# Editing an antibody Fv against a Ferrimonas DUF4826 protein

An arginine on a helix near the C-terminus marked the binding site on the target, a DUF4826 domain-containing protein from Ferrimonas. The starting antibody Fv surrounded it with tyrosines and acidic side chains, while VL tryptophans covered a neighboring nonpolar patch. All structures and effects on binding described here were computed, and none has been tested experimentally.

Target sequence: MTEQANVEQQQAAWVREQFQKANKFMAEKGILPGKVIMKESRHLAPMIAIWKIEENGPRKRRYWVLSGDLPTDMVAESAAPNARELVRHFSLSWQMKAENLLQSQDPTQQQMARLLINRAEGLGQMHRDDRIWGDMPMVS

Starting design: VH: EVQLVESGGGLIQPGGSLRLSCAASGLTVSSNYMHWVRQAPGKGLEWVSVLYKDGKTEYADSVKGRFTISRNNSKNTLYLQMNSLRAEDTAIYYCAREKIRAFESWGQGTLVTVSS VL: DIQMTQSPSSVSASVGDRVTITCRASQGLFWWLAWYQQKPGKAPQLLIYAISYLASGVPPRFSGSGSGTDFTLTITSLQPEDFASYYCQQDLPGSPPTFGGGTKVEIK

Predicted structure:
């Protein structure tokens, strides 16, 4: 009971931190974050949080935002039908982004490319794993 | 509090059979990925089998065809039926609950000795 | 199957020492690397999961690091209760779980 309650508190705090990261990322892209579509958002602390967020604006556009132990990124809602397929989307798109960064002579861009490759491979493995998706909690 | 309690170990001759049980409390066996992991005396750990929530099973090559993992949901108990036992199957057998692809909870183990 | 090579096989250390244990996988693991502590006559206990995340109740003197195929468990100030065997474990999706051969940490 006490150990279970402490784990739940730690996960909730981590999820709140990831939500703040996602909102900050959207704001940096010029998109005012609005409501979270909780039924389609997922997390697996401490690795990833997957957010579907509707902008606070007249068009009410929806976006997927990915955060966690990886670079924060976002795409339009239409890029994936659900959280599981969103992970596959970022796995593929980050491999392409990394190829472009590796062509740079800038050591900082090359270091980012290696991180993206590593995390993209992990996302691809996660996408294929039925056990993880059977356990993944909804955002609350 | 999660508790996993193995039983059914003992001394058996080669070619014999045993059924191990793992009684669970604090978790529901059918709602978790449940495993058997063994450890030969003085040796390291060896994964044996997994039972998925949906009933799928996987086995280590060393036991495939001889061992069967199963559960009884009304008793909240995991089982390992071991047939055609060999000397190399001698080990402490643990049941374990997987969480985030790591063995988060373990029982105390039950010893199986296969000797003539 | 993914082979896990763990070193050293044993280490003699004193209370307060820093201990480093390494684990090498035959292919990249990404997040799917865990560490276990096993005291004599007891079941293993989860110490670290997803390379670097401490399991509940694990003191902060334990840390995990690494990426790709090379991983490290570090105990920054060894305590009397830390004399035990330590195992790394991979569970890469699509492969059966496998463990390193273990490292016995003994009192000098």
């Amino acid at each position: 009971m006490t150990e279970q309650a402490n784990v739940e508190q730690q996960q909730a705090a981590w999820v709140r931190e990831q939500f703040q990261k996602a909102n900050k990322f959207m704001a940096e892209k010029g998109i005012l974050p609005g409501k979270v579509i909780m039924k389609e958002s997922r997390h697996l602390a401490p690795m990833i949080a997957i957010w579907k967020i509707e902008e606070n604006g007249p068009r009410k556009r929806r976006y997927w935002v990915l955060s966690g132990d990886l670079p924060t990124d976002m795409v339009a809602e239409s890029a994936a039908p659900n959280a599981r397929e969103l992970v596959r989307h970022f796995s593929l798109s980050w491999q392409m982004k990394a190829e472009n960064l590796l062509q740079s002579q800038d050591p900082t861009q090359q270091q980012m490319a290696r991180l993206l490759i590593n995390r993209a491979e992990g996302l691809g493995q996660m996408h294929r794993d039925d056990r993880i998706w059977g356990d993944m909690p909804m955002v609350s | 509090e999660v508790q996993l309690v193995e039983s059914g170990g003992g001394l058996i001759q080669p070619g014999g059979s045993l059924r191990l049980s793992c009684a669970a409390s604090g978790l529901t066996v059918s709602s978790n990925y449940m495993h058997w992991v063994r450890q030969a005396p003085g040796k390291g750990l060896e994964w044996v089998s997994v039972l998925y929530k949906d009933g799928k099973t996987e086995y280590a090559d060393s036991v495939k065809g001889r061992f069967t993992i199963s559960r009884n949901n009304s008793k909240n108990t995991l089982y390992l039926q071991m047939n055609s036992l060999r000397a190399e199957d001698t080990a402490i057998y643990y049941c374990a609950r997987e969480k985030i692809r790591a063995f988060e909870s373990w029982g105390q183990g039950t010893l199986v000795t296969v000797s003539s | 199957d993914i082979q896990m090579t763990q070193s050293p096989s044993s280490v003699s250390a004193s209370v307060g020492d820093r201990v480093t244990i390494t684990c090498r996988a035959s292919q990249g693991l990404f997040w799917w690397l865990a560490w276990y502590q096993q005291k004599p006559g007891k079941a293993p206990q989860l110490l670290i999961y997803a390379i670097s995340y401490l399991a509940s109740g694990v003191p902060p003197r334990f840390s995990g690091s690494g990426s790709g195929t090379d991983f490290t468990l570090t105990i920054t100030s060894l305590q009397p209760e830390d004399f035990a065997s330590y195992y790394c474990q991979q569970d890469l999706p699509g492969s059966p779980p496998t463990f390193g051969g273990g490292t016995k940490v003994e009192i000098k």

Numbering is sequential along each chain. Antibody residues are marked VH or VL, and unmarked residues belong to the target.

## VH R to K at position 101

Changing R to K at position 101 of VH was predicted to be highly advantageous. Like the arginine, this CDR-H3 lysine formed a salt bridge with target D129, rested against I132 and lay near the positive charge of R131. Elsewhere, VH Y52 gained a hydrogen bond to R131, and VL P93 reached R128. The smaller charged group may have fitted this setting more easily, although its own contacts did not explain so large a gain. The variant became the parent sequence.

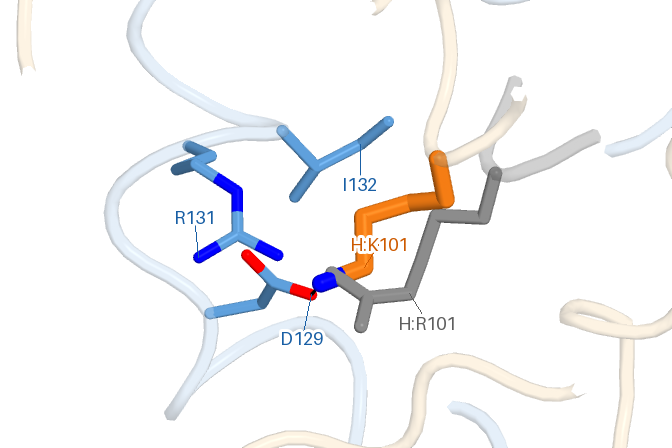
VH R to K at position 101, with the old side chain in gray, the new one in orange and target D129, R131 and I132 in blue. Each close-up shows one of several predicted models, with close polar atoms joined by dashes; only those that persist from model to model count as bonds in the text.

## VH I to L at position 100

An edit of I to L at position 100 of VH was predicted to be tolerated, leaving the ranking about level. Both isomers lay against target L44, suggesting that either aliphatic shape suited that contact. The salt bridge from VH K56 to D130 and the contact of VL P93 with R128 were lost. The parent sequence was kept.

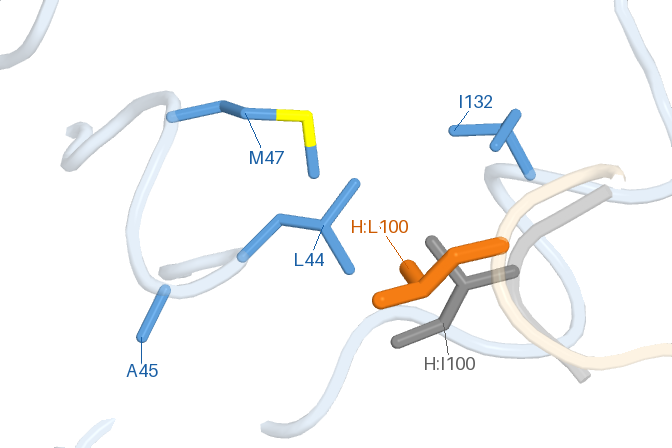
VH I to L at position 100, beside target L44, A45, M47 and I132.

## VH K to A at position 101 and VL W to R at position 32

The variant combining K to A at VH position 101 with W to R at VL position 32 ranked far worse and was dropped. Alanine made no lasting target contact. The new arginine paired with D129 instead, but sat near R131 and gave up the tryptophan's packing against M47, M126 and I132. The Fv shifted, and VH K53 lost its bonds to G134 and D135. Uncovering the nonpolar patch probably contributed, though the edits were not separated.

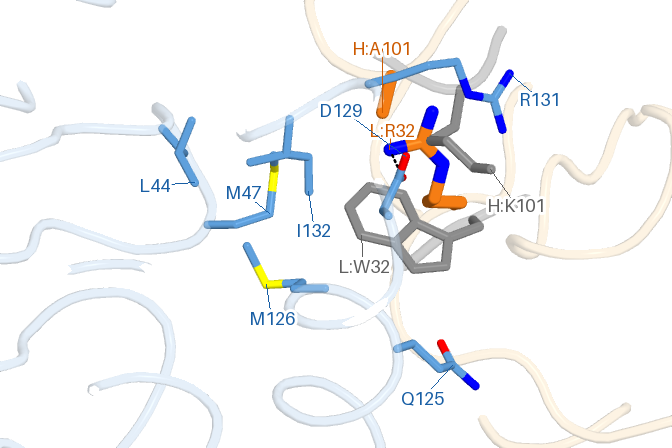
VL W to R at position 32 and VH K to A at position 101, with target M47, M126, D129, R131 and I132.

## VH E to Y at position 98

With E to Y at position 98 of VH, the Fv was far less likely to bind, by the model. The glutamate had lain against target R131 and formed a salt bridge with it, whereas the variant could not be placed reliably on the target. A bulky, neutral ring presumably could not replace that charge pairing. Glutamate was retained.

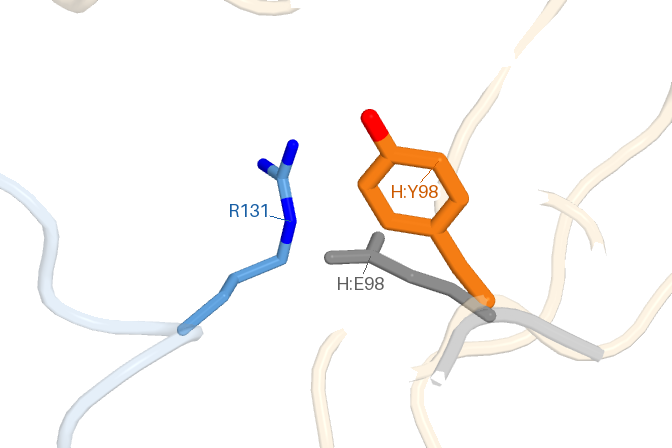
VH E to Y at position 98, overlaid on the parent's pose beside target R131.

## VL Y to D at position 53 and S to T at position 56

Together, Y to D at position 53 and S to T at position 56 of VL were expected to reduce affinity. In CDR-L2, the aspartate still met target P46, and threonine made fuller contact with E3 and V7 than serine had. VL P93 lost R128. A charged group may have been a poor partner for proline's nonpolar ring, but the contacts identified no clear cause. Neither edit was kept.

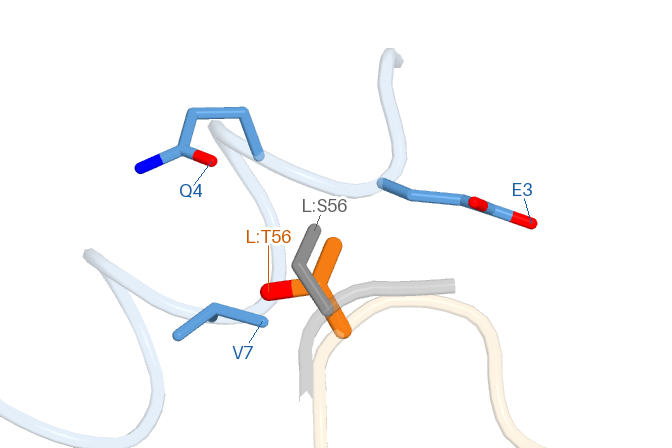
VL S to T at position 56, near target E3, Q4 and V7.

## VL W to F at position 31

The variant with W to F at position 31 of VL ranked about the same as the parent sequence, which stayed in place. Phenylalanine preserved the contacts with target M47 and M126 and touched D69 instead of L70. A smaller aromatic ring was apparently enough to cover the methionines.

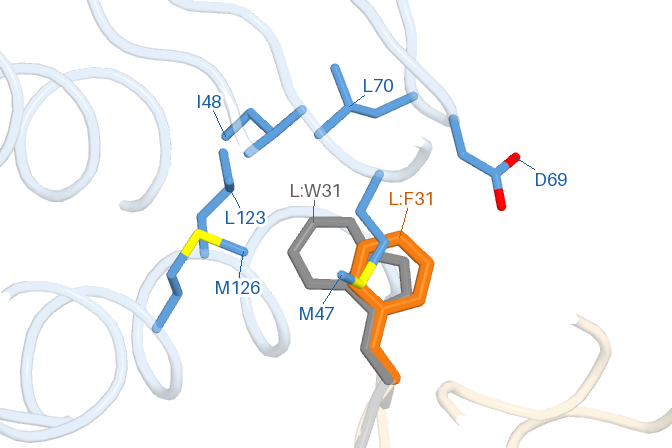
VL W to F at position 31, among target M47, D69, L70 and M126.

## VH Y to K at position 33 and I to Y at position 100

Pairing Y to K at position 33 with I to Y at position 100 of VH was predicted to be severely damaging, and the variant was discarded. VH Y33 had rested on target R131 and D135, and VH I100 on L44, but no dependable binding arrangement emerged after the edits. Lysine could have been repelled by R131, or tyrosine could have crowded L44.

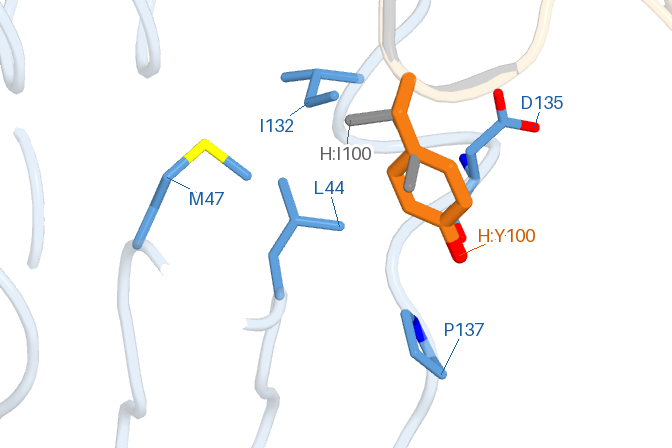
VH I to Y at position 100, overlaid on the parent's pose with target L44, M47, I132 and D135.

## VH Y to F at position 52 and VL P to R at position 93

A variant carrying Y to F at VH position 52 and P to R at VL position 93 was expected to be a weaker binder. Phenylalanine stayed against target R131 but lacked the hydroxyl that had hydrogen-bonded to it, and VH E58 lost its salt bridge there. The CDR-L3 arginine added hydrogen bonds with Q125 and the R128 backbone while approaching the positive R128 side chain. Repulsion and poorer pairing of R131 may have outweighed those additions. The parent sequence was unchanged.

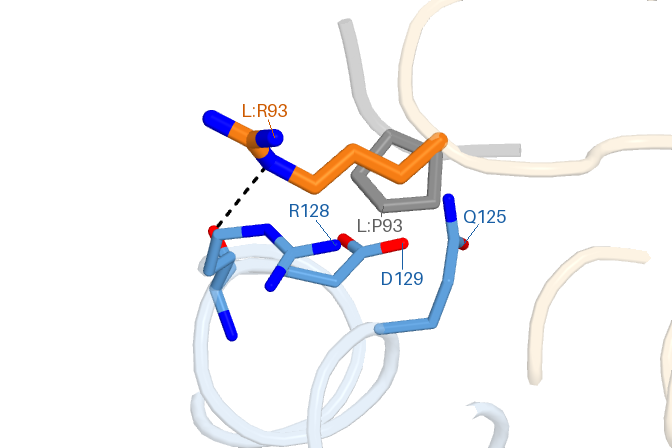
VL P to R at position 93, next to target Q125, R128 and D129.

## VL F to L at position 30 and Y to T at position 53

The edits F to L at position 30 and Y to T at position 53 of VL were predicted to be advantageous, and both entered the parent sequence. Leucine remained against target R119 and G122 but no longer reached N118. Threonine only grazed P46, which VL A50 now contacted, and VL W31 gained contact with D69. The smaller side chains may have let their neighbors settle closer, although neither edit could be credited alone.

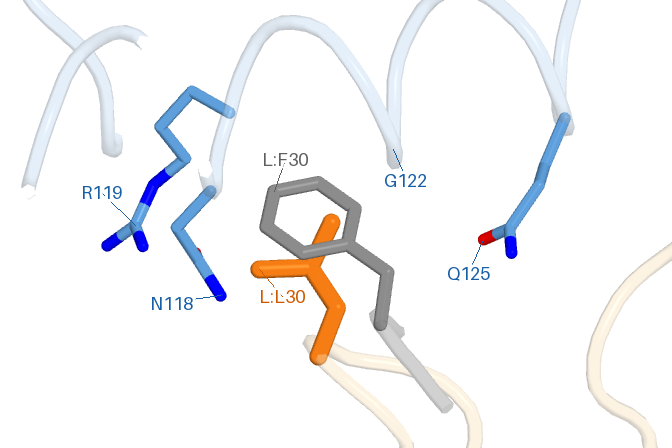
VL F to L at position 30, with target N118, R119, G122 and Q125.

## VL L to M at position 30, S to F at 56, D to Y at 91 and G to R at 94

Changing L to M at position 30, S to F at position 56, D to Y at position 91 and G to R at position 94, all in VL, was expected to reduce affinity sharply. Methionine kept leucine's contacts, while phenylalanine traded a hydrogen bond to target Q4 for packing against E3 and N6. In CDR-L3, tyrosine replaced a salt bridge to R131 with a hydrogen bond, and arginine lay near R128. Making this loop more positive beside target arginines was a plausible cause. None of the edits was carried forward.

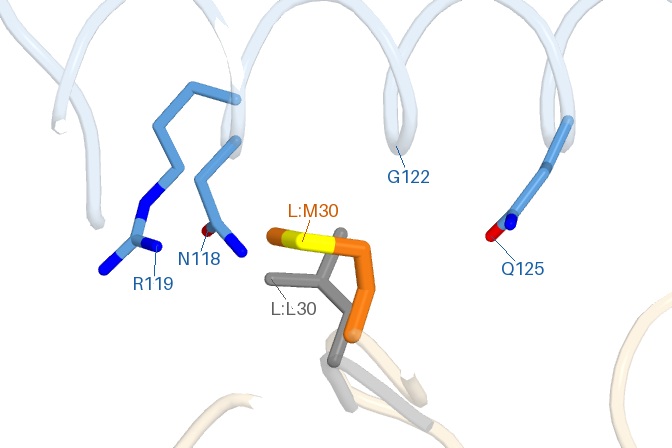
VL L to M at position 30, near target N118, R119, G122 and Q125.

## VH K to R at position 101 and VL L to W at position 30

Reverting K to R at VH position 101 alongside L to W at VL position 30 gave a variant that ranked far worse and was set aside. Tryptophan extended the contact to target L70, L123 and M126, and arginine kept the D129 salt bridge. However, VH Y33 and VH K53 lost their hold on G134, and VH E58 no longer paired with R131. The broader VL contact apparently did not offset these VH losses.

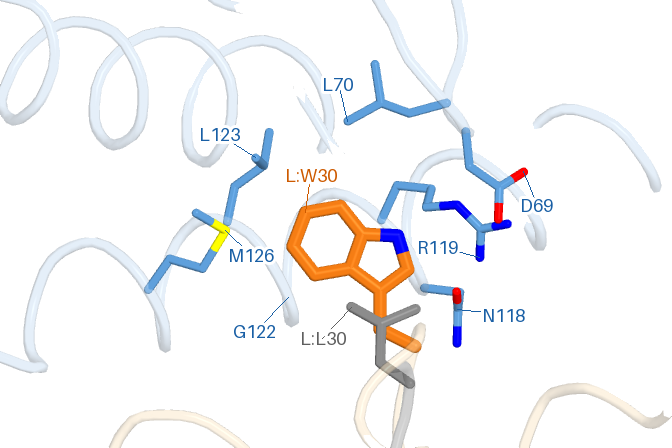
VL L to W at position 30, with target L70, R119, G122, L123 and M126.

## VH H to D at position 35 and K to R at 101, with VL L to W at 30 and S to T at 52

Combining H to D at position 35 and K to R at position 101 of VH with L to W at position 30 and S to T at position 52 of VL made binding more likely, by the model. Here VL W30 reached target M47 and L70, kept R119 and G122, and hydrogen-bonded to D69. VH R101 maintained the D129 salt bridge and, with VH V50, packed against R131. VL W31 gained P46, and VL W32 gained L44.

Only VH D35 and VL T52 distinguished this variant from the preceding one, yet the former scarcely reached R131 and the latter made no persistent contact. Their effect was probably indirect, perhaps through added negative charge near the closely spaced arginines. All four edits joined the parent sequence.

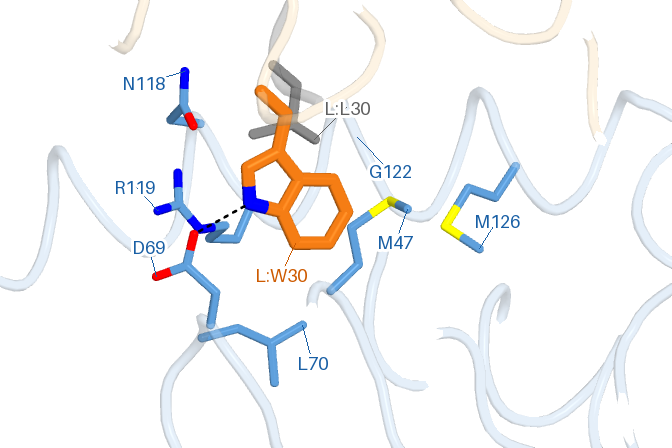
VL L to W at position 30, among target M47, D69, L70, R119 and G122.

## VH I to L at position 100 and VL A to F at position 50

The combination of I to L at VH position 100 and A to F at VL position 50 was expected to enhance affinity and was adopted. Leucine kept the contacts with target L44 and D135 and added a hydrogen bond from its backbone to D135. Where alanine had only brushed P46, phenylalanine covered L44, P46 and M47. Because the leucine edit had been neutral in an earlier parent, the added nonpolar coverage seemed the likelier source, but it was not tested alone.

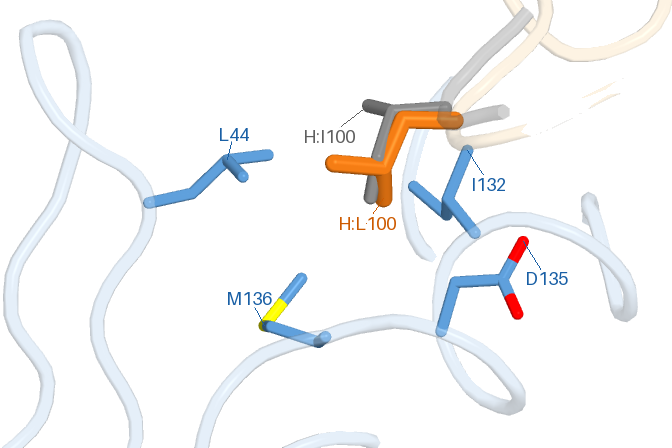
VH I to L at position 100, beside target L44, I132, D135 and M136.

## VH Y to N at position 33 and L to Y at 100, with VL W to F at 30 and F to Y at 50

A variant with Y to N at position 33 and L to Y at position 100 of VH, plus W to F at position 30 and F to Y at position 50 of VL, was expected to be a much weaker binder. Its position on the target was too uncertain to assign contacts. The edits removed the ring beside R131 and an indole that had bonded to D69, and put larger, more polar groups at positions facing L44. Any of these could have contributed, and none was kept.

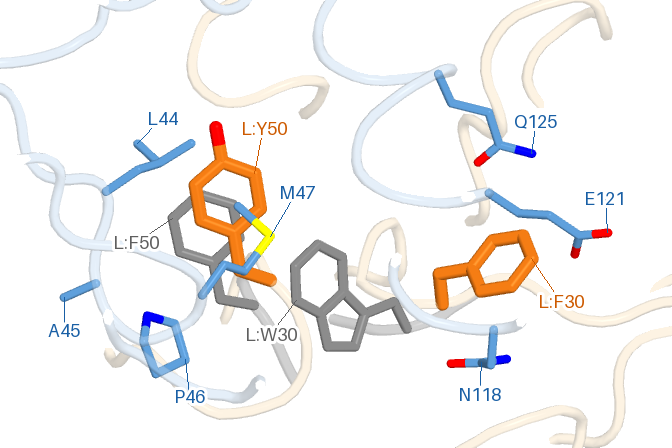
VL W to F at position 30 and F to Y at position 50, with target L44, P46, M47, N118 and E121.

## The final design and what the target favored

The best design was the variant that added VH L100 and VL F50. It also carried VH D35 and VL W30, T52 and T53, with VH position 101 restored to arginine. It ranked far better than the start, and its interface was predicted with confidence.

Final design: VH: EVQLVESGGGLIQPGGSLRLSCAASGLTVSSNYMDWVRQAPGKGLEWVSVLYKDGKTEYADSVKGRFTISRNNSKNTLYLQMNSLRAEDTAIYYCAREKLRAFESWGQGTLVTVSS VL: DIQMTQSPSSVSASVGDRVTITCRASQGLWWWLAWYQQKPGKAPQLLIYFITTLASGVPPRFSGSGSGTDFTLTITSLQPEDFASYYCQQDLPGSPPTFGGGTKVEIK

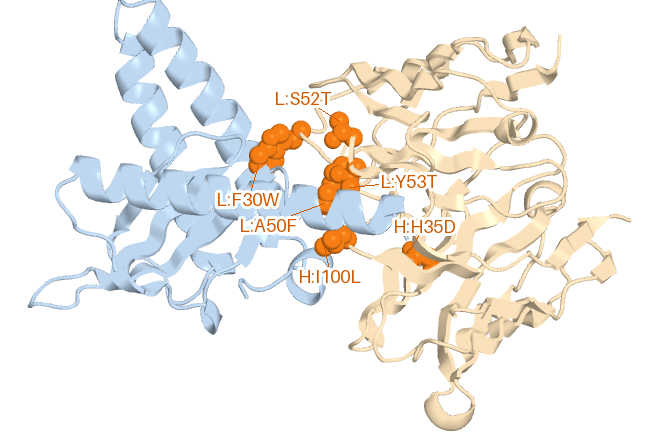
The final complex, with the target in pale blue, the Fv in pale orange and side chains that differ from the start as orange spheres.

The predictions favored surrounding target R131 with acids and aromatic rings, notably VH E98, supported by VH E58, Y33 and Y52. Basic side chains at VH positions 101, 56 and 53 matched target D129, D130 and D135, respectively. At VH position 101, lysine ranked far better in the direct comparison, and arginine returned only with accompanying edits. The nonpolar surface around target L44, P46, M47, L70 and M126 suited aromatics at VL positions 30, 31, 32 and 50, with leucine or isoleucine at VH position 100.

The predictions disfavored tyrosine in place of the acids facing R131, new positive charges near R128 or R131, loss of the ring at VH position 33 or VL position 32, and tyrosine at VH position 100. Apart from the edit at VH position 98, these cautions came from combined edits and were correspondingly less certain.